# Fitting a minibinder to the loops of a DUF2190 protein

A protein surface that mixes aromatic rings with charged and polar groups poses an awkward chemical problem. A binder gains by shielding the rings from water, but it pays for every polar group that it buries without a partner. The site considered here, on a DUF2190 family protein from Aestuariivirga sp., presented that mixture across its loops and strands.

The target sequence: MNNFVHEGHFLEVTAPYDVTSGDGLLRGALFGIATSWARQGETVSISTAGVFDLKRETDEHWEVGEPIYWDDAGKRFTREAKGAVMVGVAVSHTRGQDHPWVRGKLIGHAALQESRNDPT

The starting design, a helical minibinder of 64 residues: ESLPQLAERAVRRLRELGDDNGARAFQEEFERSGNISPAYKAAAARIEDPGDISEIFDLIRNAQ

The predicted pose of the binder on its target:
Amino acid sequence: MNNFVHEGHFLEVTAPYDVTSGDGLLRGALFGIATSWARQGETVSISTAGVFDLKRETDEHWEVGEPIYWDDAGKRFTREAKGAVMVGVAVSHTRGQDHPWVRGKLIGHAALQESRNDPT
Amino acid sequence: ESLPQLAERAVRRLRELGDDNGARAFQEEFERSGNISPAYKAAAARIEDPGDISEIFDLIRNAQ
């Protein structure tokens, strides 16, 4: 196979803002978790695949299989689809106040406003 | 350097800079989460001087 480059699990991107390790980074339709600290304008590696404990508001709950959204304006993960883009799927049930994280598997990109074909 | 040692160094530096609210926020969040990145963010939200925010950022990333 002579057009394969690599698996794309880690990509180097220019940081669009200052990031710390574990931060979500959205650039166009690319989404990943910053693997290191970088200032805006510096190159940083993002992980586009894998399972991560993602920061949540403790009043937001997930069941396994429910989507996780990235609110780029607020730089946070959320249950709320409005104004946000889907980036992952919860892989465990997430309970109330014990733990400000949701365990999510990244889908490898930022989905998609509406990939659904017209409703015909 | 361990994460608790790095956190203690960052908190100490914030107090030396006079950013006591930032230092408290850093310490409280680190104790709650065990993680430096969220502790830094909690502190940064309470620091008015951008130079102090930048100094703590560099202190942490240089220790990585």

All structures and binding outcomes here were predicted by computation, and none was measured in an experiment. A script chose the edits, and each trial was built on the running best and compared with it.

In the starting model, the binder's Ile36 and Tyr40 on helix 3, Phe57, Ile60 and Arg61 on helix 4, and the terminal Gln64 gathered around target Trp37. Binder Ser37 and Ser54 supplied hydrogen bonds, while binder Lys41, Asp58 and Arg61 formed salt bridges with target Asp23, Arg39 and Glu42, respectively.

## The faces of helices 3 and 4

Trial 1 made the edit P38A in helix 3, and in the prediction it looked like an improvement. The binder's proline had only grazed target Trp101, and the alanine made no lasting contact at all. Binder Gln64 also eased away from target Trp37, so the contacts did not explain the gain. One possibility is that alanine, which favors helices, suited the local backbone better. P38A was carried forward.

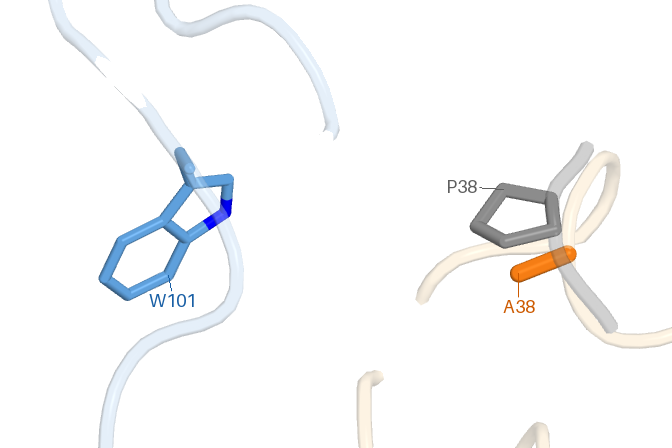
P38A beside target Trp101, with the old side chain in gray, the new one in orange and the target in blue. Only one of the repeated predictions is pictured each time, with dashes for its possible hydrogen bonds; some don't hold up in repeat predictions, and the text doesn't count them.

Trial 2 introduced F57I in helix 4, and the complex was predicted to be far looser than with the running best. Binder Phe57 had rested against target Val19, Trp37, Ala38 and Arg39, spanning separate loops. With isoleucine, the binder could not be placed reliably. Both side chains are hydrophobic, but a shorter, branched one probably could not cover the same ground as a flat ring.

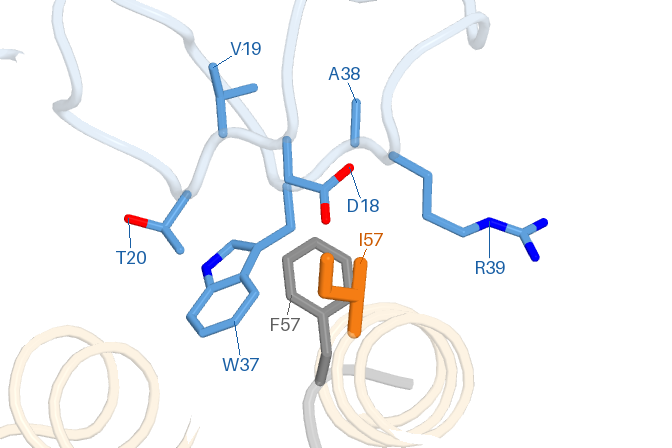
F57I among target Asp18, Val19, Thr20, Trp37, Ala38 and Arg39.

In trial 3, the computed outcome of S37D, in helix 3, was a large loss of binding. The binder's serine had hydrogen bonded to target Thr20 and the backbone of target Ser21. Aspartate kept the backbone bond, lay against target Thr20 and Trp37, and hydrogen bonded to Trp37, while binder Lys41 picked up contacts with Thr20. Those contacts alone did not account for the loss. Tucking a negative charge into this spot may have cost more in lost hydration than they repaid.

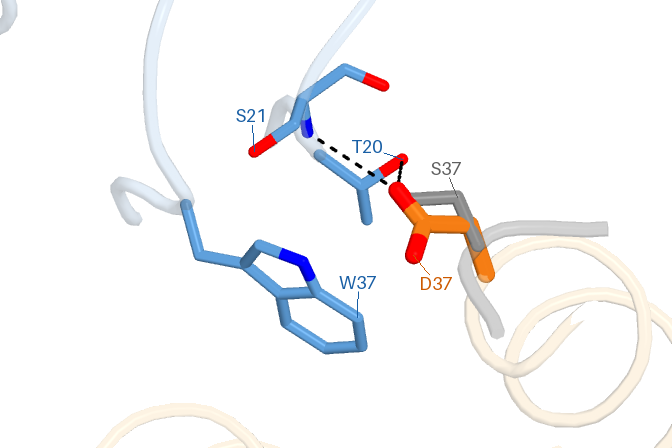
S37D with target Thr20, Ser21 and Trp37.

Trial 4, Y40D, led to a steep drop in predicted affinity. Binder Tyr40 had reached from helix 3 to lie against target Thr20 and Trp37, and the aspartate variant had no trustworthy bound arrangement. Trading a broad ring for a small carboxylate likely uncovered part of the target's tryptophan and put a charge beside it.

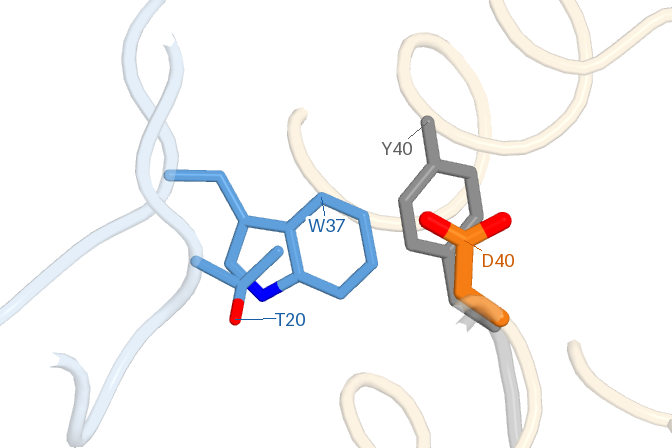
Y40D near target Thr20 and Trp37, with the variant laid onto the earlier design's pose.

The K41A/I60F/Q64L variant of trial 5 showed greatly reduced binding in the model. Binder Lys41 had paired with target Asp23, while binder Ile60 had leaned on target Trp37 and binder Gln64 had just brushed it. No dependable complex emerged after the edits. Removing the salt bridge or crowding the tryptophan with phenylalanine could have been responsible, but the trial could not separate the edits.

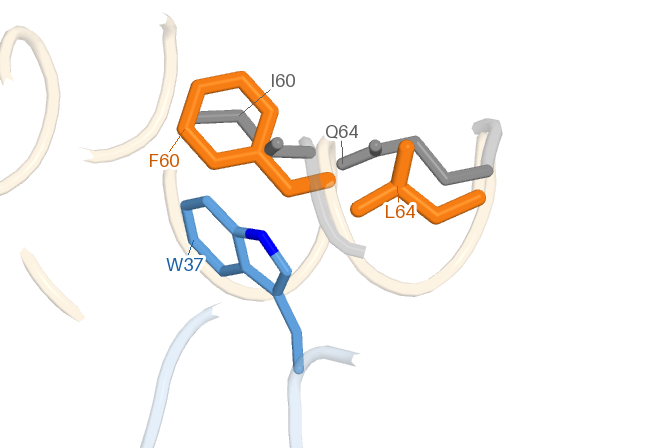
Q64L and I60F around target Trp37, with the variant superimposed on the earlier design's pose.

Trial 6 tried S54H in helix 4, and honestly, the prediction looked like a wash. Binder Ser54 had hydrogen bonded to target Arg39 through both its backbone and its side chain. Histidine rested against the arginine instead, and binder Ser37 lost its bond to the backbone of target Ser21. The new ring contact may have roughly offset the missing hydrogen bonds. The running best kept its serine.

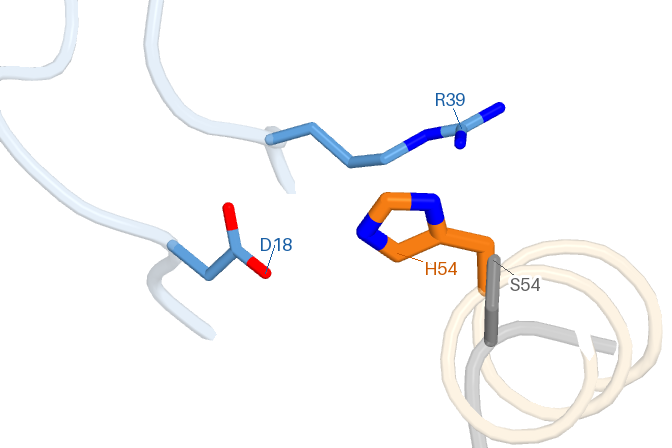
S54H next to target Asp18 and Arg39.

With F57Y, in trial 7, the complex was expected to be much looser than with the running best. The binder's phenylalanine had fitted against target Val19, Trp37, Ala38 and Arg39, yet adding just a hydroxyl left the binding geometry uncertain. Being aromatic was evidently not enough. The tip of the ring may have had no room for an oxygen, or no suitable partner for it.

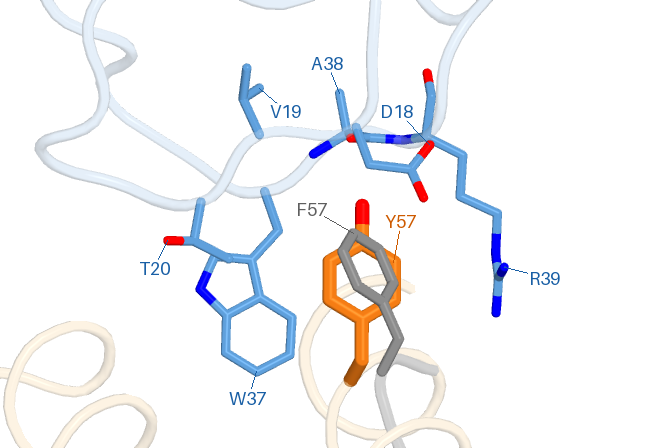
F57Y between target residues Asp18 to Thr20 and Trp37 to Arg39.

## Helix 2 and the central patch

In trial 8, the predicted outcome of S33W was a gain in binding. Binder Ser33, on helix 2, had made no persistent contact with the target. Tryptophan reached the target's His99, Pro100 and Trp101, a run of ring-bearing residues that offered a natural surface for a large, flat side chain. Elsewhere, binder Phe57 gained contact with target Asp18, and binder Gln64 settled against target Ser36 and hydrogen bonded to the backbone of target Trp37. The wider footprint may have steadied the whole interface. S33W joined P38A in the running best.

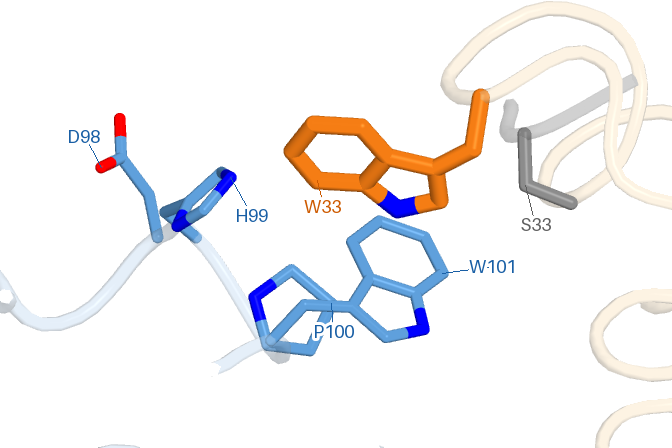
S33W alongside target Asp98, His99, Pro100 and Trp101.

Trial 9, W33F/F57H/Q64M, brought a large loss of predicted affinity. The smaller ring of binder Phe33 kept target Pro100 and Trp101 but no longer reached His99. Binder His57 still lay against target Trp37, Ala38 and Arg39, but exchanged packing against Asp18 and Val19 for hydrogen bonds to the backbones of Val19 and Ala38. Binder Met64 kept only its packing against target Trp37, and binder Ser54 lost its backbone bond to target Arg39. With several regions changed together, no single edit could take the blame.

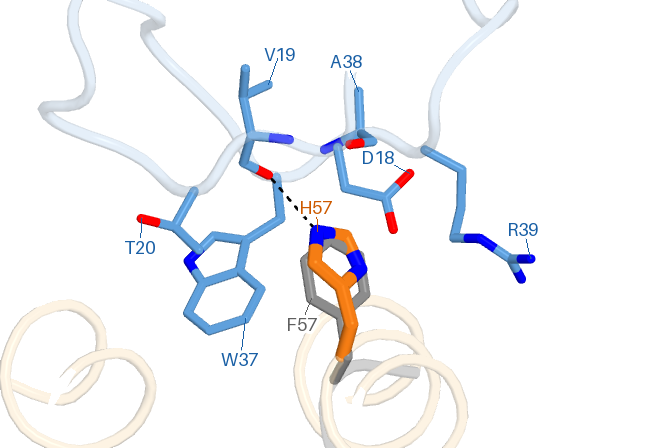
F57H amid target Asp18, Val19, Thr20, Trp37, Ala38 and Arg39.

The S37I variant of trial 10 showed sharply reduced binding in the prediction. Isoleucine had no hydroxyl to reproduce the binder serine's hydrogen bonds with target Thr20 and Ser21, and the variant found no convincing position on the target. Taken with S37D, this suggested that the spot needed something small, polar and uncharged.

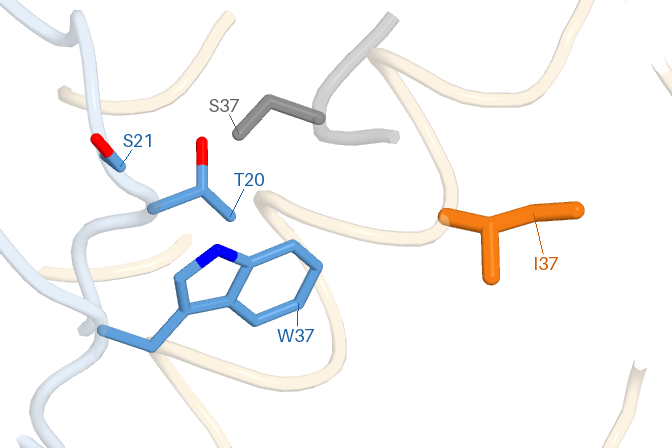
S37I by target Thr20, Ser21 and Trp37, with the variant placed in the earlier design's pose.

## The polar rim and the binder's tail

Trial 11 combined K41R/S54P/Q64R, which in the model looked like a big step backward. Binder Arg41 preserved the salt bridge to target Asp23. However, binder Pro54 held target Arg39 only through its backbone, and binder Arg64 scarcely reached target Trp37. The binder's rings also gave ground, with Trp33 losing target Trp101 and Phe57 losing target Asp18 and Val19. The edits together may have shifted how the binder sat, although their separate effects were unknown.

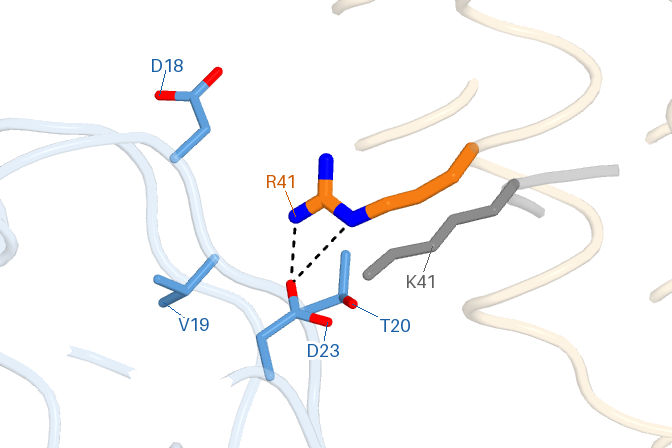
K41R with target Asp18, Val19, Thr20 and Asp23.

Trial 12 put Q64Y at the binder's tail, and the complex was computed to be looser than with the running best. Glutamine had touched target Ser36 and Trp37 and hydrogen bonded to the latter's backbone. Tyrosine merely lay against Trp37, and binder Phe57 lost contact with target Asp18. A slim amide able to pair with the backbone apparently served this edge better than another ring.

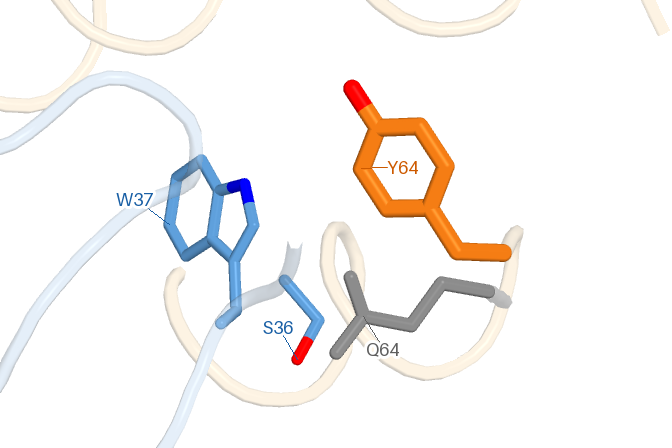
Q64Y beside target Ser36 and Trp37.

In trial 13, the modelled outcome of S54A was a loss of binding. Alanine retained the binder's backbone hydrogen bond to target Arg39 but could not make the side-chain bond, and binder Phe57 again lost target Asp18. Since histidine had been tolerated here in an earlier design, the position seemed to reward a side chain that engaged the arginine, whether through a hydroxyl or a ring.

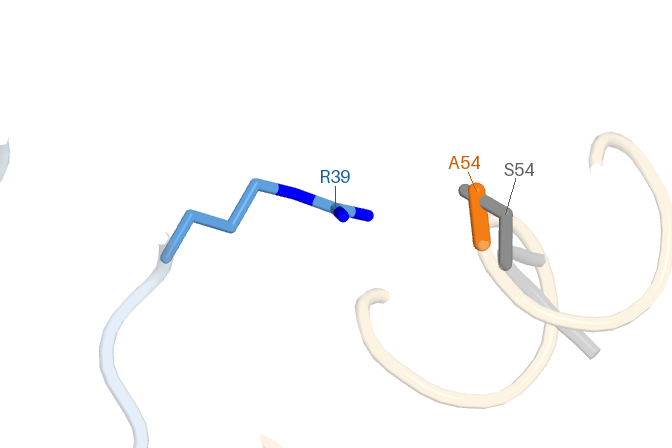
S54A facing target Arg39.

## Charge pairs and their nonpolar neighbors

Trial 14, N35D/A38D/R61K, produced a gain in predicted affinity. Where the binder's Ala38 had made no stable contact, Asp38 formed a salt bridge with target Lys55 and rested against target Trp101. In the binder loop just before helix 3, Asp35 touched that tryptophan more lightly than Asn35 had.

On helix 4, binder Arg61 had contacted target Trp37 and paired with target Glu42, but it had also sat close to the positive charge of target Arg39. Lysine kept the favorable contacts and lay along target Ala38 and Arg39 without that close approach of like charges. Both the new salt bridge and the eased repulsion were plausible contributors, though neither was tested alone. All three edits were carried forward.

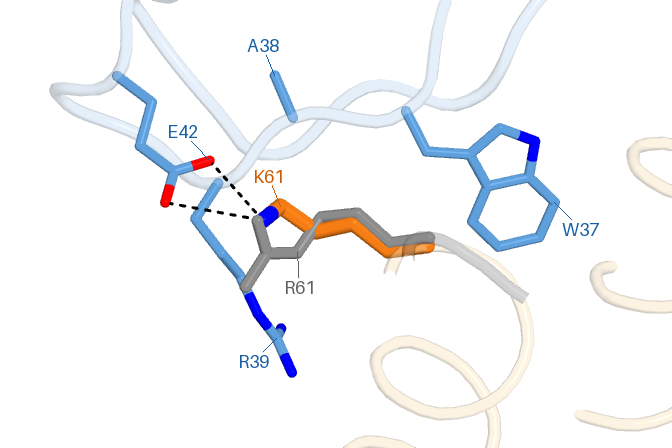
R61K among target Trp37, Ala38, Arg39 and Glu42.

The I60V variant of trial 15 showed essentially unchanged binding in the prediction. Valine, one carbon smaller, met target Trp37 from helix 4 as isoleucine had. The extra carbon seemed to add little at this position, and the running best retained Ile60.

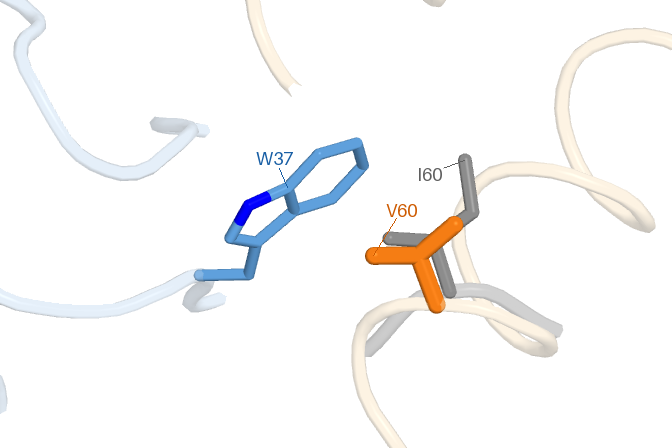
I60V against target Trp37.

Trial 16 made the edit K41F in helix 3, and the prediction looked like a major step backward. Binder Lys41 had formed a salt bridge with target Asp23, and with phenylalanine the model could not settle on a reliable complex. A nonpolar ring presumably left the carboxylate without a partner, and its bulk may also have fitted poorly.

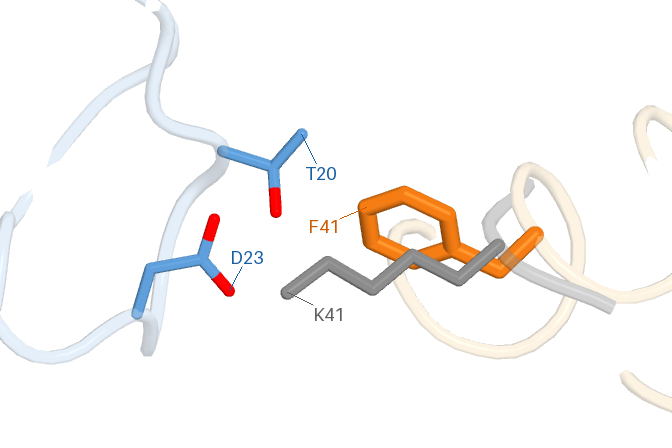
K41F near target Thr20 and Asp23.

With D58T, in trial 17, the complex was predicted to be looser than with the running best. On helix 4, the salt bridge from binder Asp58 to target Arg39 gave way to a hydrogen bond from threonine. Binder Lys61 also lost its contact with target Ala38 and Arg39. A neutral hydroxyl appeared to be an incomplete substitute for a negative charge opposite this arginine.

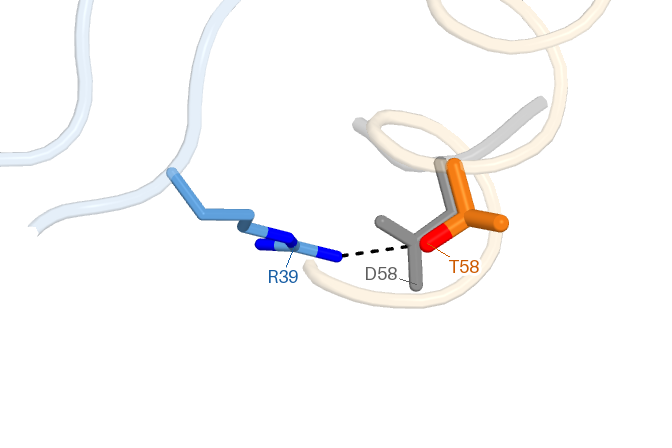
D58T opposite target Arg39.

In trial 18, the computed outcome of K61E was a loss of binding. The binder's glutamate still touched target Trp37, but it placed a negative charge near target Glu42, where lysine had made a salt bridge. Its contacts with target Ala38 and Arg39 disappeared, as did the contact between binder Phe57 and target Thr20. Turning attraction into repulsion was the likeliest explanation.

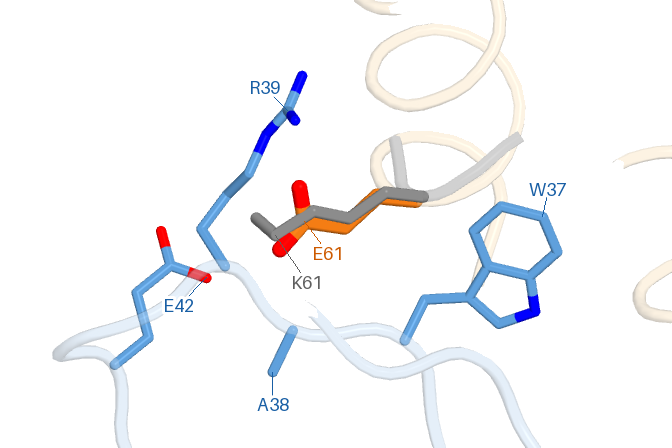
K61E with target Trp37, Ala38, Arg39 and Glu42.

Trial 19, W33M, resulted in lower predicted affinity. In the running best, binder Trp33 had covered target His99 and Pro100 from helix 2. Methionine met target Trp101 instead, and binder Gln64 slipped away from target Ser36. A thin, flexible chain probably could not match the broad surface that tryptophan offered this loop.

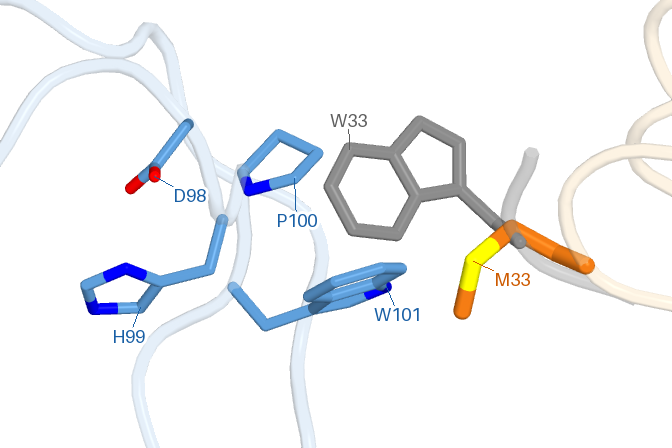
W33M beside target Asp98, His99, Pro100 and Trp101.

## The whole interface

The overall best was the design from trial 14, which differed from the start by S33W/N35D/P38D/R61K. Position 38 had reached aspartate by way of alanine. The design was predicted to bind far better than the starting one, and its interface was modelled with confidence. That interface also included a salt bridge from the binder's unedited Arg32 to target Asp98.

The final sequence: ESLPQLAERAVRRLRELGDDNGARAFQEEFERWGDISDAYKAAAARIEDPGDISEIFDLIKNAQ

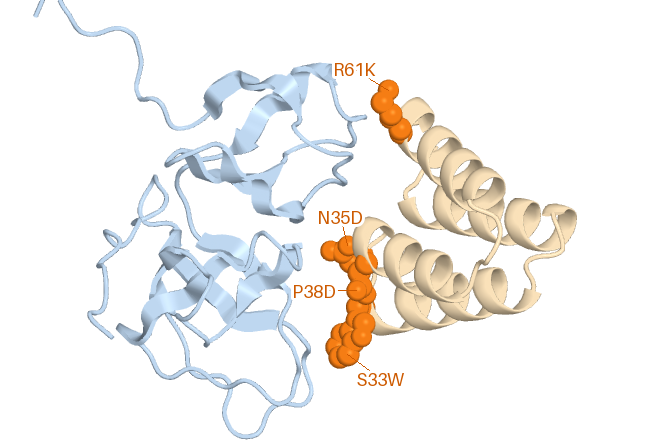
The final complex, with the target in pale blue, the binder in pale orange and the side chains that differ from the start as orange spheres.

## What this target wanted from a binder

The predictions favored a close, largely nonpolar fit around target Trp37. On the binder, that meant phenylalanine at 57, tyrosine at 40, and either isoleucine or valine at 60. They also favored tryptophan at binder position 33, which extended the interface to target His99 and Pro100.

Around that core, the models preferred polar groups with specific partners. Binder Ser37 served target Thr20 and Ser21, binder Gln64 met the backbone of target Trp37, and serine or histidine at binder position 54 engaged target Arg39. Opposite charges completed the rim, with binder Lys41, Asp58 and Lys61 facing target Asp23, Arg39 and Glu42. Binder Asp38 opposite target Lys55 fitted the same pattern, although its own contribution was never isolated.

The changes to avoid, according to the predictions, were a branched chain or an added hydroxyl at binder position 57, aspartate at 40, and a negative charge or nonpolar bulk at 37. The same went for methionine at 33, alanine at 54, tyrosine at 64, and removing or reversing the charge of a salt bridge. An added ring was favored where it reached unused target surface, and disfavored where it displaced the salt bridge at 41 or the hydrogen bond at 64.